Editing a helical minibinder against a DUF4364 protein

The target was a DUF4364 domain-containing protein from Clostridiaceae, possibly a single domain of it: MYRDTTELAENKLLILYILNKIDASITNSYLTQIVLENNLINYFSLQQYISELIESGFIDLTKEINRQLLKITLKGKRTLDFFIDRIPENKTKIIDAYLLEKEIEVQYEYIPRAKFENIGNDYFVDIKLLENDKIIFDLRLRTNSLENANTICENWEKKYSHYYDTILKTLTKEI

The starting design was a 65-residue minibinder: SLKEEERRLMALKRALTKELEELMTFIENNPLSGRTHKALYNTAWGLFVAANAAQREIDKVRAMM

Predicted complex (target, then binder):
């Protein structure tokens, strides 16, 4: 009983530790991968902890068009910093090693954003690409077709890496 | 009733969380001896553990409703 409640609190702090170490918005799938690959917390307990951490205000859940993103809040960072010594050191060492290895292999999280607004008879489409929460691509264009506005946004969200690469290659080529 | 139990647990969690935040603020804002700091830190830890346990019990009750 007491040991279970202590372990519950420690596991929640461990999740906050992971999110703070990454210090960016990540998907539930990526967080789950980190936790399961290191045998830290079982899948069902993890999902319950995430839900509880969101409800308690320690994790922000941001809903995008086709995904849900998790990020540690300022409240979560304060609580984590205050209780950091309660997390078993062997577990933080595992996480530190895992994330360092991944940083060498896979360096960046990319987040596409797309929206449009109607102004008069025109639609102004804004598409963005964020790398680790930093804007690296920002384009605003006009179309007079609602269909085109929707298509641009949908294609960006689904295939942004292809379009970004194509645009960059095109713009850096000599005509 | 399950609704009354949920309300009781939510009130308990709120009280524990309030006490925890006040104690954390006190510890952060006051120079304390090592012995006093450790005693209050351990008290804060107990409040944090209890608040998380209360949230788990709330979730169990909600699942039965």
């Amino acid at each position: 009983m007491y040991r279970d409640t202590t372990e519950l609190a420690e596991n929640k702090l461990l999740i906050l530790y992971i999110l703070n170490k990454i210090d960016a918005s990540i998907t539930n799938s990526y967080l789950t991968q980190i936790v399961l690959e290191n045998n830290l917390i079982n899948y069902f307990s993890l999902q319950q902890y995430i839900s509880e951490l969101i409800e308690s205000g320690f994790i922000d859940l941001t809903k995008e068009i086709n995904r849900q993103l998790l990020k540690i809040t300022l409240k979560g960072k304060r609580t984590l910093d205050f209780f950091i010594d309660r997390i078993p050191e062997n577990k933080t060492k595992i996480i530190d090693a895992y994330l360092l290895e991944k940083e060498i292999e896979v360096q960046y999280e990319y987040i596409p954003r797309a929206k449009f607004e109607n102004i008069g008879n025109d639609y102004f489409v804004d598409i963005k690409l964020l790398e680790n929460d930093k804007i690296i691509f920002d384009l605003r264009l006009r179309t007079n077709s609602l269909e085109n506005a929707n298509t641009i946004c949908e294609n960006w969200e689904k295939k942004y890496s292809h379009y970004y690469d194509t645009i960059l290659k095109t713009l850096t080529k000599e005509i | 009733s399950l609704k009354e139990e949920e309300r009781r647990l939510m009130a308990l969690k709120r009280a524990l969380t309030k006490e925890l935040e006040e104690l954390m603020t006190f510890i952060e804002n006051n120079p304390l001896s090592g012995r006093t700091h450790k005693a209050l830190y351990n008290t804060a830890w107990g409040l944090f553990v209890a608040a998380n346990a209360a949230q788990r019990e709330i979730d169990k009750v909600r699942a039965m409703m």

Nothing here was tested at the bench: the structures and all changes in binding came from a model.

Let's begin with the site, which was almost entirely helical. At one end, the target's Phe82 and Phe83 lay among the positive charges of Lys75, Arg78 and Arg86. Ala9 and Leu13 continued the nonpolar surface through the middle, and Lys12, Gln48, Glu52, Glu55 and Ser56 made the other end polar. The binder's first helix mainly faced the target's Lys75 to Phe83, while its second ran the length of the site. Edits always refer to the binder, and each design was built from the current lead, initially the starting sequence.

1. We start with M24F and N52D, which were predicted to make binding much weaker. On the binder's first helix, Phe24 reached the target's Thr79 and Phe83 as well as Arg78 and Phe82, which methionine had touched. But the binder's Leu20 lost the target's Phe83, and its Tyr41 and Ala44 lost Phe82, suggesting that the rigid ring crowded its neighbours. On the second helix, Asp52 formed a salt bridge with the target's Lys12 but sat near the like charge of the target's Glu52.

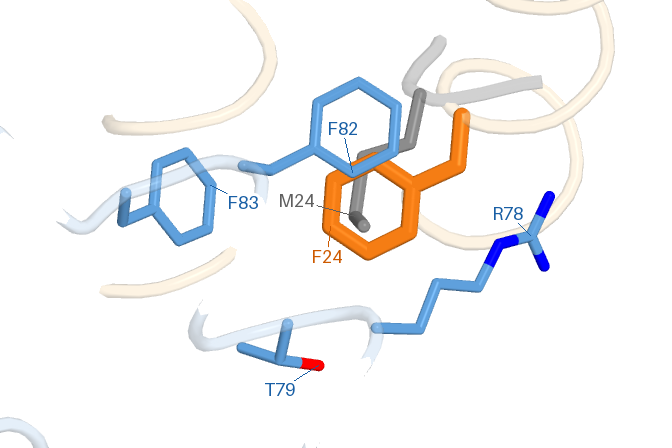
M24F beside the target's Arg78, Thr79, Phe82 and Phe83, with the old side chain gray, the new one orange and target residues blue. Each close-up shows one of several predicted models, with close polar atoms joined by dashes; the description keeps to bonds found in a majority of the models.

2. With L20E and E21D, predicted binding was reduced. The binder's Leu20 had rested against the target's Phe83, whereas glutamate only grazed it. Next door, the shorter Asp21 moved its salt bridge from the target's Lys75 to Arg78. Since a charge pair survived, the lost nonpolar contact seemed the likelier cost.

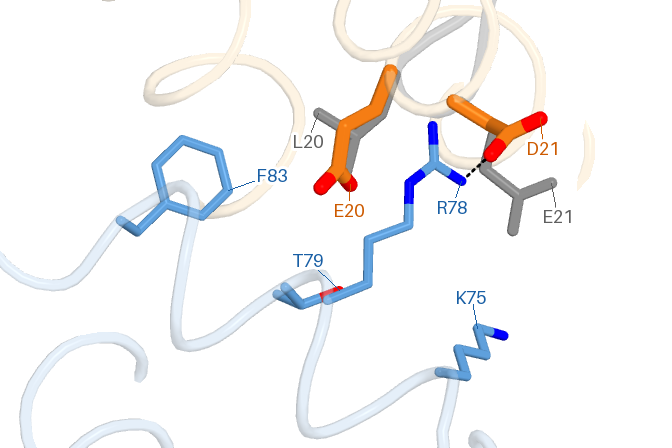
L20E and E21D with the target's Lys75, Arg78, Thr79 and Phe83.

3. The design with E28R and W45D was expected to be a far weaker binder. It could not be placed reliably, so only the old contacts can guide us. The binder's Glu28 had paired with the target's Arg78, which an arginine would probably repel. The binder's Trp45 had spanned the target's Ala9, Glu10, Leu13, Phe83 and Arg86, a surface that a small, charged aspartate could hardly cover.

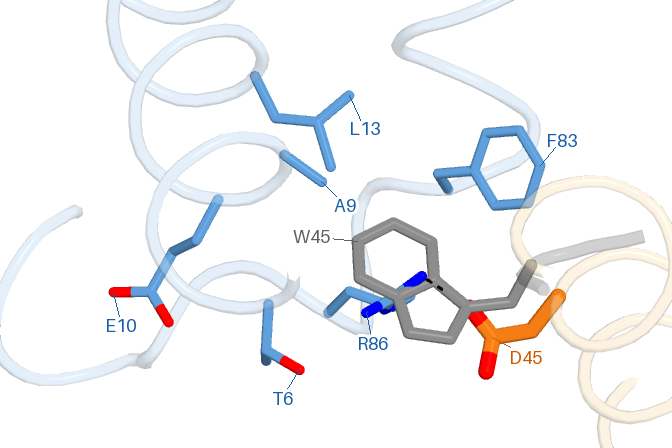
W45D among the target's Ala9, Glu10, Leu13, Phe83 and Arg86.

4. Pairing N52D with R56H left predicted binding essentially unchanged, and the current lead stayed. The binder's Asp52 again traded a hydrogen bond to the target's Lys12 for a salt bridge, with the target's Glu52 uncomfortably near. The binder's His56 hydrogen-bonded to that glutamate, replacing arginine's salt bridge. This cast suspicion on M24F in design 1, although histidine might have offset a cost of Asp52 here.

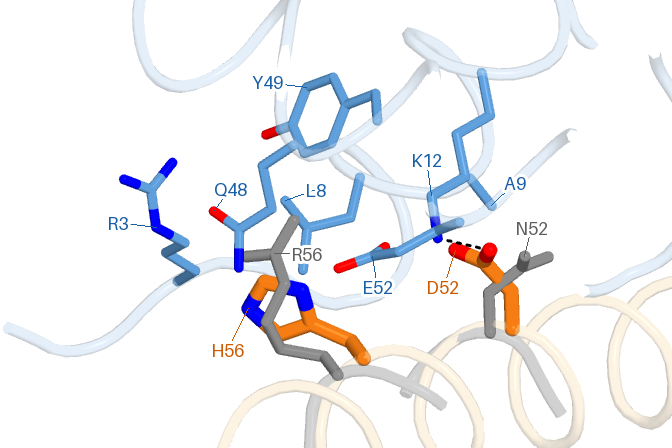
N52D and R56H near the target's Leu8, Lys12, Gln48 and Glu52.

5. Next came Y41H with R56H, a design predicted to bind more tightly. The binder's His41 kept tyrosine's contact with the target's Phe82 and Phe83, and added hydrogen bonds to Arg86 and the backbone of Phe82. The binder's His56 lay against the target's Leu8 and Gln48 while hydrogen-bonding to Glu52. Compact rings that could both pack and hydrogen-bond apparently suited these spots, though neither edit was tried alone. This became the current lead.

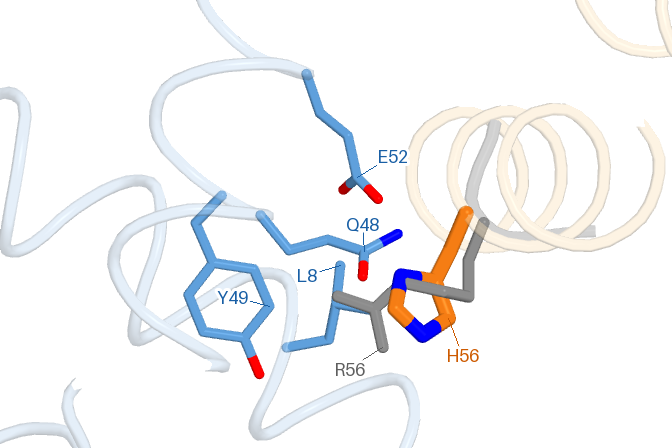
R56H with the target's Leu8, Gln48, Tyr49 and Glu52.

6. L20I and H56N together reduced predicted binding. Isoleucine, which branches close to the backbone, failed to hold leucine's contact with the target's Phe83. The binder's Asn56 still touched the target's Leu8 and hydrogen-bonded to Gln48, but let go of Glu52. The binder's Glu28 also slipped off the target's Phe82. Keeping a similar chemistry had not preserved the fit at either position.

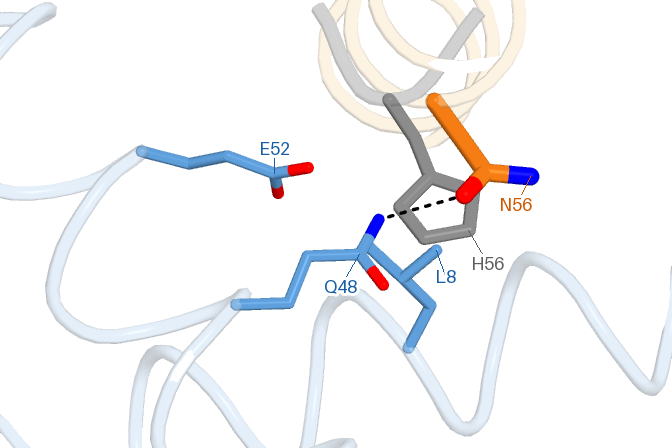
H56N beside the target's Leu8, Gln48 and Glu52.

7. M24V plus W45Y was predicted to bind much more weakly. The binder's shorter Val24 kept the target's Phe82 but lost Arg78, and the neighbouring Thr25 lost its hydrogen bond to that arginine. The binder's Tyr45 held the target's Phe83 and Arg86 but no longer reached Ala9, Glu10 or Leu13. Tyrosine's ring seemed too small to bridge the target's helices as tryptophan had.

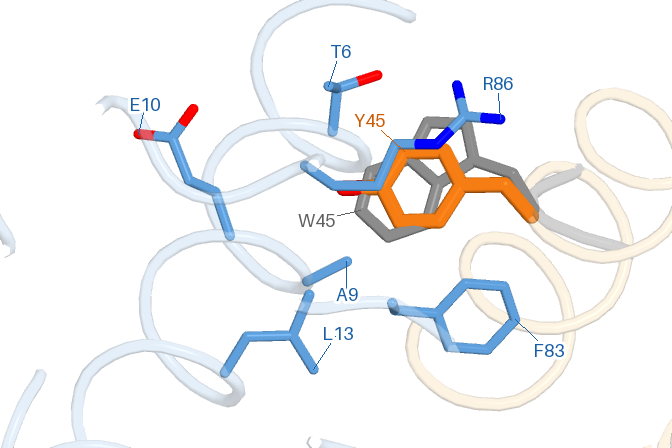
W45Y against the target's Ala9, Glu10, Leu13, Phe83 and Arg86.

8. When W45Y was combined with A44F, predicted binding fell sharply. The binder's Tyr45 gave up the same contacts as before. Its Phe44, for all the added bulk, touched only the target's Phe82 and Phe83, as alanine already had, and the binder's Leu20 lost Phe83. An extra ring next door did not make up for the missing tryptophan.

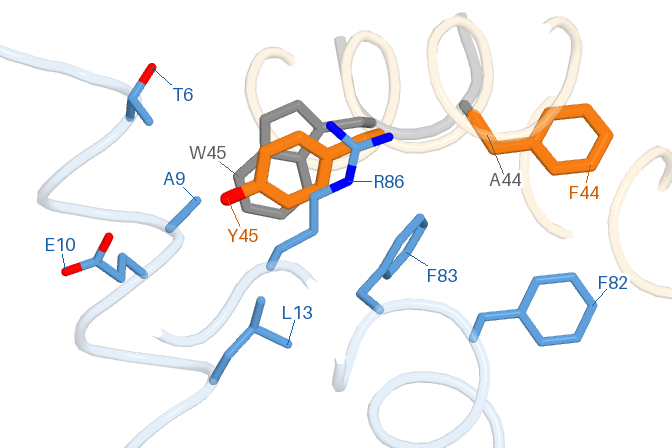
A44F and W45Y with the target's Ala9, Leu13, Phe82, Phe83 and Arg86.

9. A44Y and V49F gave a design expected to be a much weaker binder. The model settled on no trustworthy arrangement for it. The binder's Ala44 had fitted against the target's Phe82 and Phe83, and its Val49 against Thr5 and Thr6. Large rings in place of these small side chains may simply have held the helices apart.

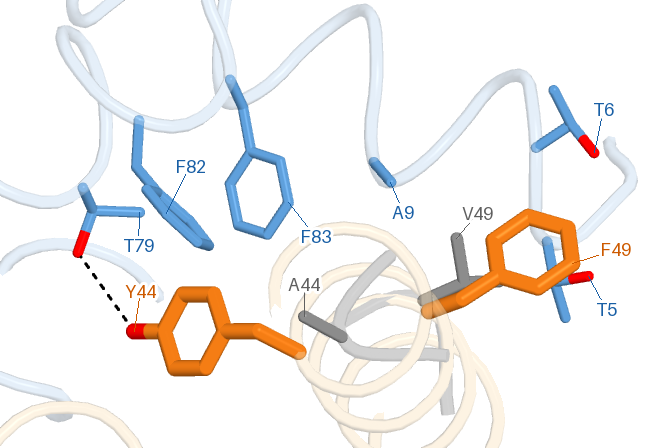
A44Y and V49F near the target's Thr5, Thr6, Ala9, Phe82 and Phe83.

10. Predicted binding was greatly reduced by W45E with H56N, and the binder's position became uncertain. Glutamate in place of the binder's Trp45 would have brought a negative charge toward the target's Leu13, Phe83 and Glu10. Any attraction to the target's Arg86 was apparently too little compensation. The binder's His56 contact with the target's Glu52 was at risk too, as design 6 had shown.

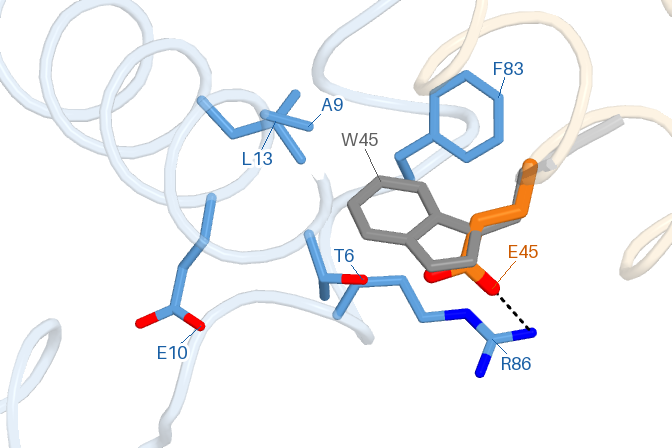
W45E among the target's Ala9, Glu10, Leu13, Phe83 and Arg86.

11. The design carrying A44T and W45D was predicted to bind far more weakly. Its docking was too doubtful to read new contacts from. Threonine put a branched, polar group where the binder's Ala44 had met the target's Phe82 and Phe83. Still, every design lacking Trp45 had fared very poorly whatever the partner edit, so the tryptophan's removal may have been enough.

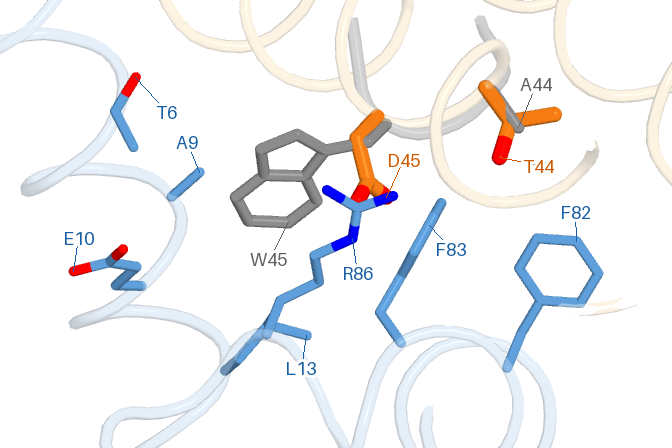
A44T and W45D, laid onto the earlier design's pose, with the target's Ala9, Leu13, Phe82, Phe83 and Arg86.

12. For E28Y with F48L, we saw a large drop in predicted binding. The binder's Tyr28 made no lasting contact, forfeiting glutamate's salt bridge to the target's Arg78 and its contact with Phe82. The binder's Leu48 retained the target's Leu13, Thr79 and Phe83 but fell short of Ala9 and Phe58. The loosening spread: the binder's Met24 and Thr25 lost the target's Arg78, and its Asn52 lost the hydrogen bond to Lys12.

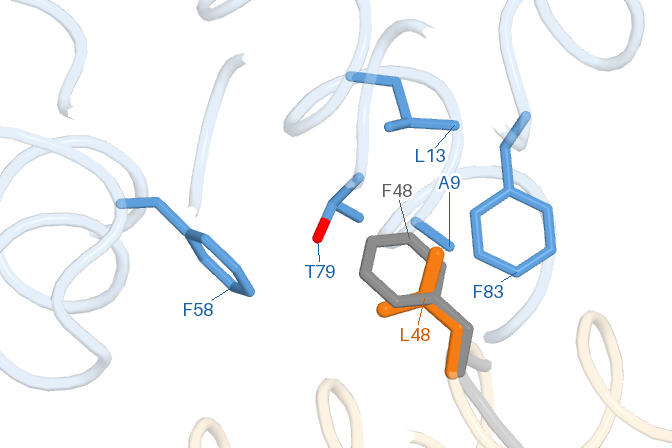
F48L with the target's Ala9, Leu13, Phe58, Thr79 and Phe83.

13. With G34E and N52Q, predicted binding was improved. Position 34, on the binder's second helix, had no stable target contact before or after. The binder's Gln52 hydrogen-bonded to the target's Lys12 just as asparagine had, and its Val49 gained the target's Ala9. These contacts hardly explain the gain. Glutamate may have steadied the helix better than glycine, or the longer amide may have reached the lysine more comfortably. Both edits passed into the current lead.

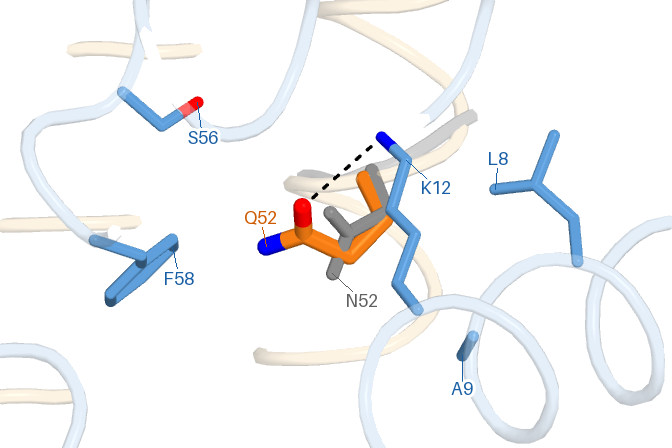
N52Q near the target's Leu8, Ala9, Lys12, Ser56 and Phe58.

14. E21D and N42V made no appreciable difference to predicted binding, and neither was kept. In the current lead, the binder's Glu21 only brushed the target's Lys75 and Arg78, whereas aspartate formed a salt bridge with Arg78. Meanwhile the binder's Val42 could not replace asparagine's hydrogen bond to the target's Arg86. The binder's His41 lost its bond to Arg86 too, and its Phe48 left the target's Phe58. Gains and losses may have cancelled.

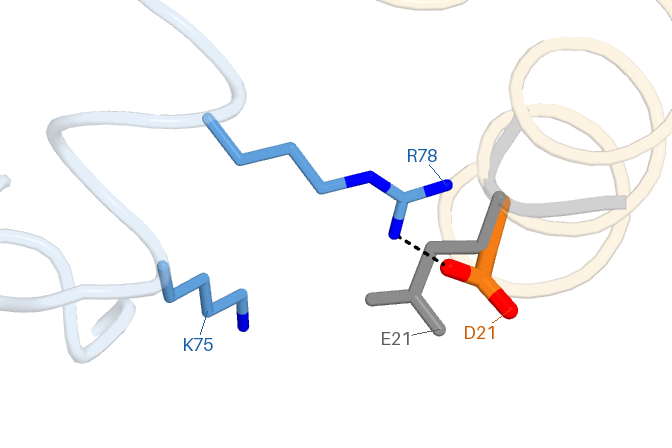
E21D beside the target's Lys75 and Arg78.

15. The combination of L20E and E28A was expected to be a far weaker binder. This time the binder's Glu20 did lie against the target's Phe83, though a charged side chain was probably a poor partner for that ring. The binder's Ala28 reached neither Arg78 nor Phe82 on the target. A salt bridge from the binder's Glu21 to the target's Lys75 returned, but did not rescue the design.

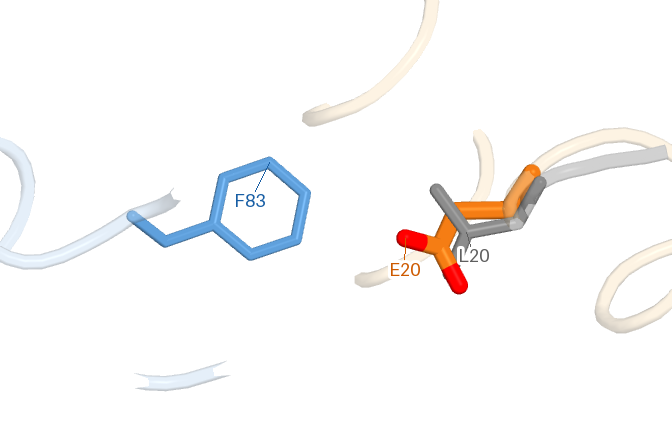
L20E next to the target's Phe83.

16. A44M with Q52T was predicted to bind more weakly. The binder's Met44 touched the target's Phe82 and Phe83, as alanine had, while its His41 stopped packing against Phe82, perhaps through crowding. The binder's Thr52 still met the target's Lys12 but made no hydrogen bond, presumably because its hydroxyl lacked the reach. The binder's Val49 also lost the target's Ala9.

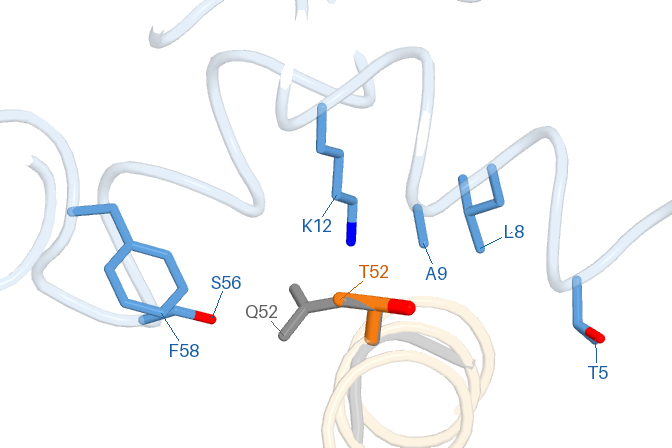
Q52T near the target's Leu8, Ala9, Lys12 and Ser56.

17. Predicted binding was reduced with N42Q and Q52I. The binder's Gln42 preserved the hydrogen bond to the target's Arg86. Its Ile52 spread across the target's Leu8, Ala9 and Lys12 but could not hydrogen-bond to the lysine, and its Val49 again left Ala9. Together with design 16, this suggested that a polar partner for Lys12 mattered more than extra nonpolar contact.

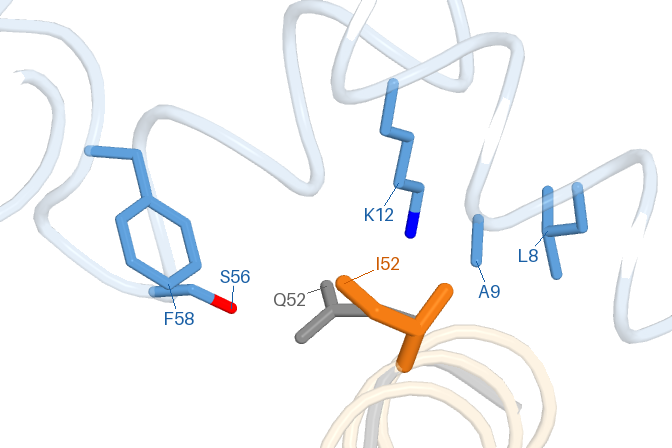
Q52I with the target's Leu8, Ala9, Lys12 and Ser56.

18. S33D and D59S produced a design expected to be a stronger binder. Position 33, in the binder's loop, stayed clear of the target. The binder's Asp59 had sat close to the target's Glu52, negative against negative, and serine turned that encounter into a hydrogen bond. The binder's Gln55 also bonded to the target's Ser56, and its Glu21 paired with Lys75. Relief of repulsion was a plausible cause, though the loop edit could have contributed. This became the current lead.

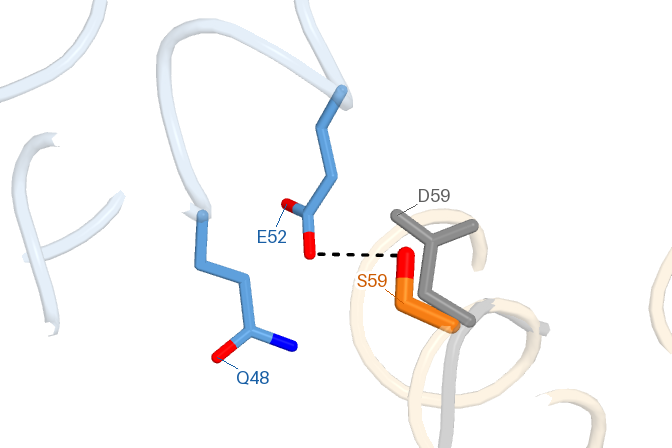
D59S beside the target's Gln48 and Glu52.

19. E28Q with F48I was predicted to bind more weakly. Without its charge, the binder's Gln28 lost the salt bridge to the target's Arg78 and only skimmed Phe82. The binder's Ile48 kept the target's Phe83 but lost Ala9, Leu13 and Thr79, and its Gln55 lost the bond to the target's Ser56. Like leucine earlier, isoleucine covered less than the flat ring had.

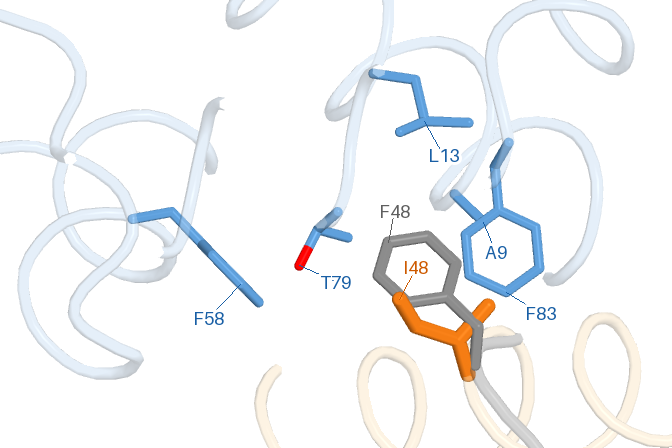
F48I with the target's Ala9, Leu13, Phe58, Thr79 and Phe83.

That left design 18 as the best overall, carrying S33D, G34E, Y41H, N52Q, R56H and D59S. It was predicted to bind far more tightly than the start, with a confidently modelled interface.

Its sequence was: SLKEEERRLMALKRALTKELEELMTFIENNPLDERTHKALHNTAWGLFVAAQAAQHEISKVRAMM

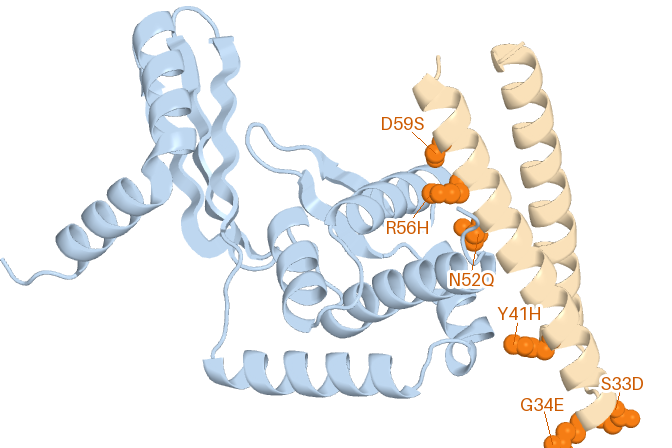
The final complex, with the target pale blue, the binder pale orange and side chains that differ from the start as orange spheres.

So what did this target want? Because edits came in pairs, each preference remains an inference. The predictions favored a broad aromatic centre, with the binder's Trp45 and Phe48 bridging from the target's Ala9 and Leu13 to Phe83. Around the target's Phe82 and Phe83, they favored close-fitting nonpolar side chains on the binder: Leu20, flexible Met24 and small Ala44, with His41 adding hydrogen bonds. The binder's Glu28 supplied a negative partner for the target's Arg78, and every design that replaced it was predicted to bind more weakly. The binder's positions 21 and 42 seemed more forgiving.

At the polar end, the predictions favored neutral hydrogen-bonding groups on the binder: Gln52 for the target's Lys12, and His56 and Ser59 for the target's Glu52. They argued against shrinking or charging the aromatic centre, adding bulk at the binder's positions 24, 44 or 49, leaving the target's Lys12 without a polar partner, and placing a negative charge beside the target's Glu52.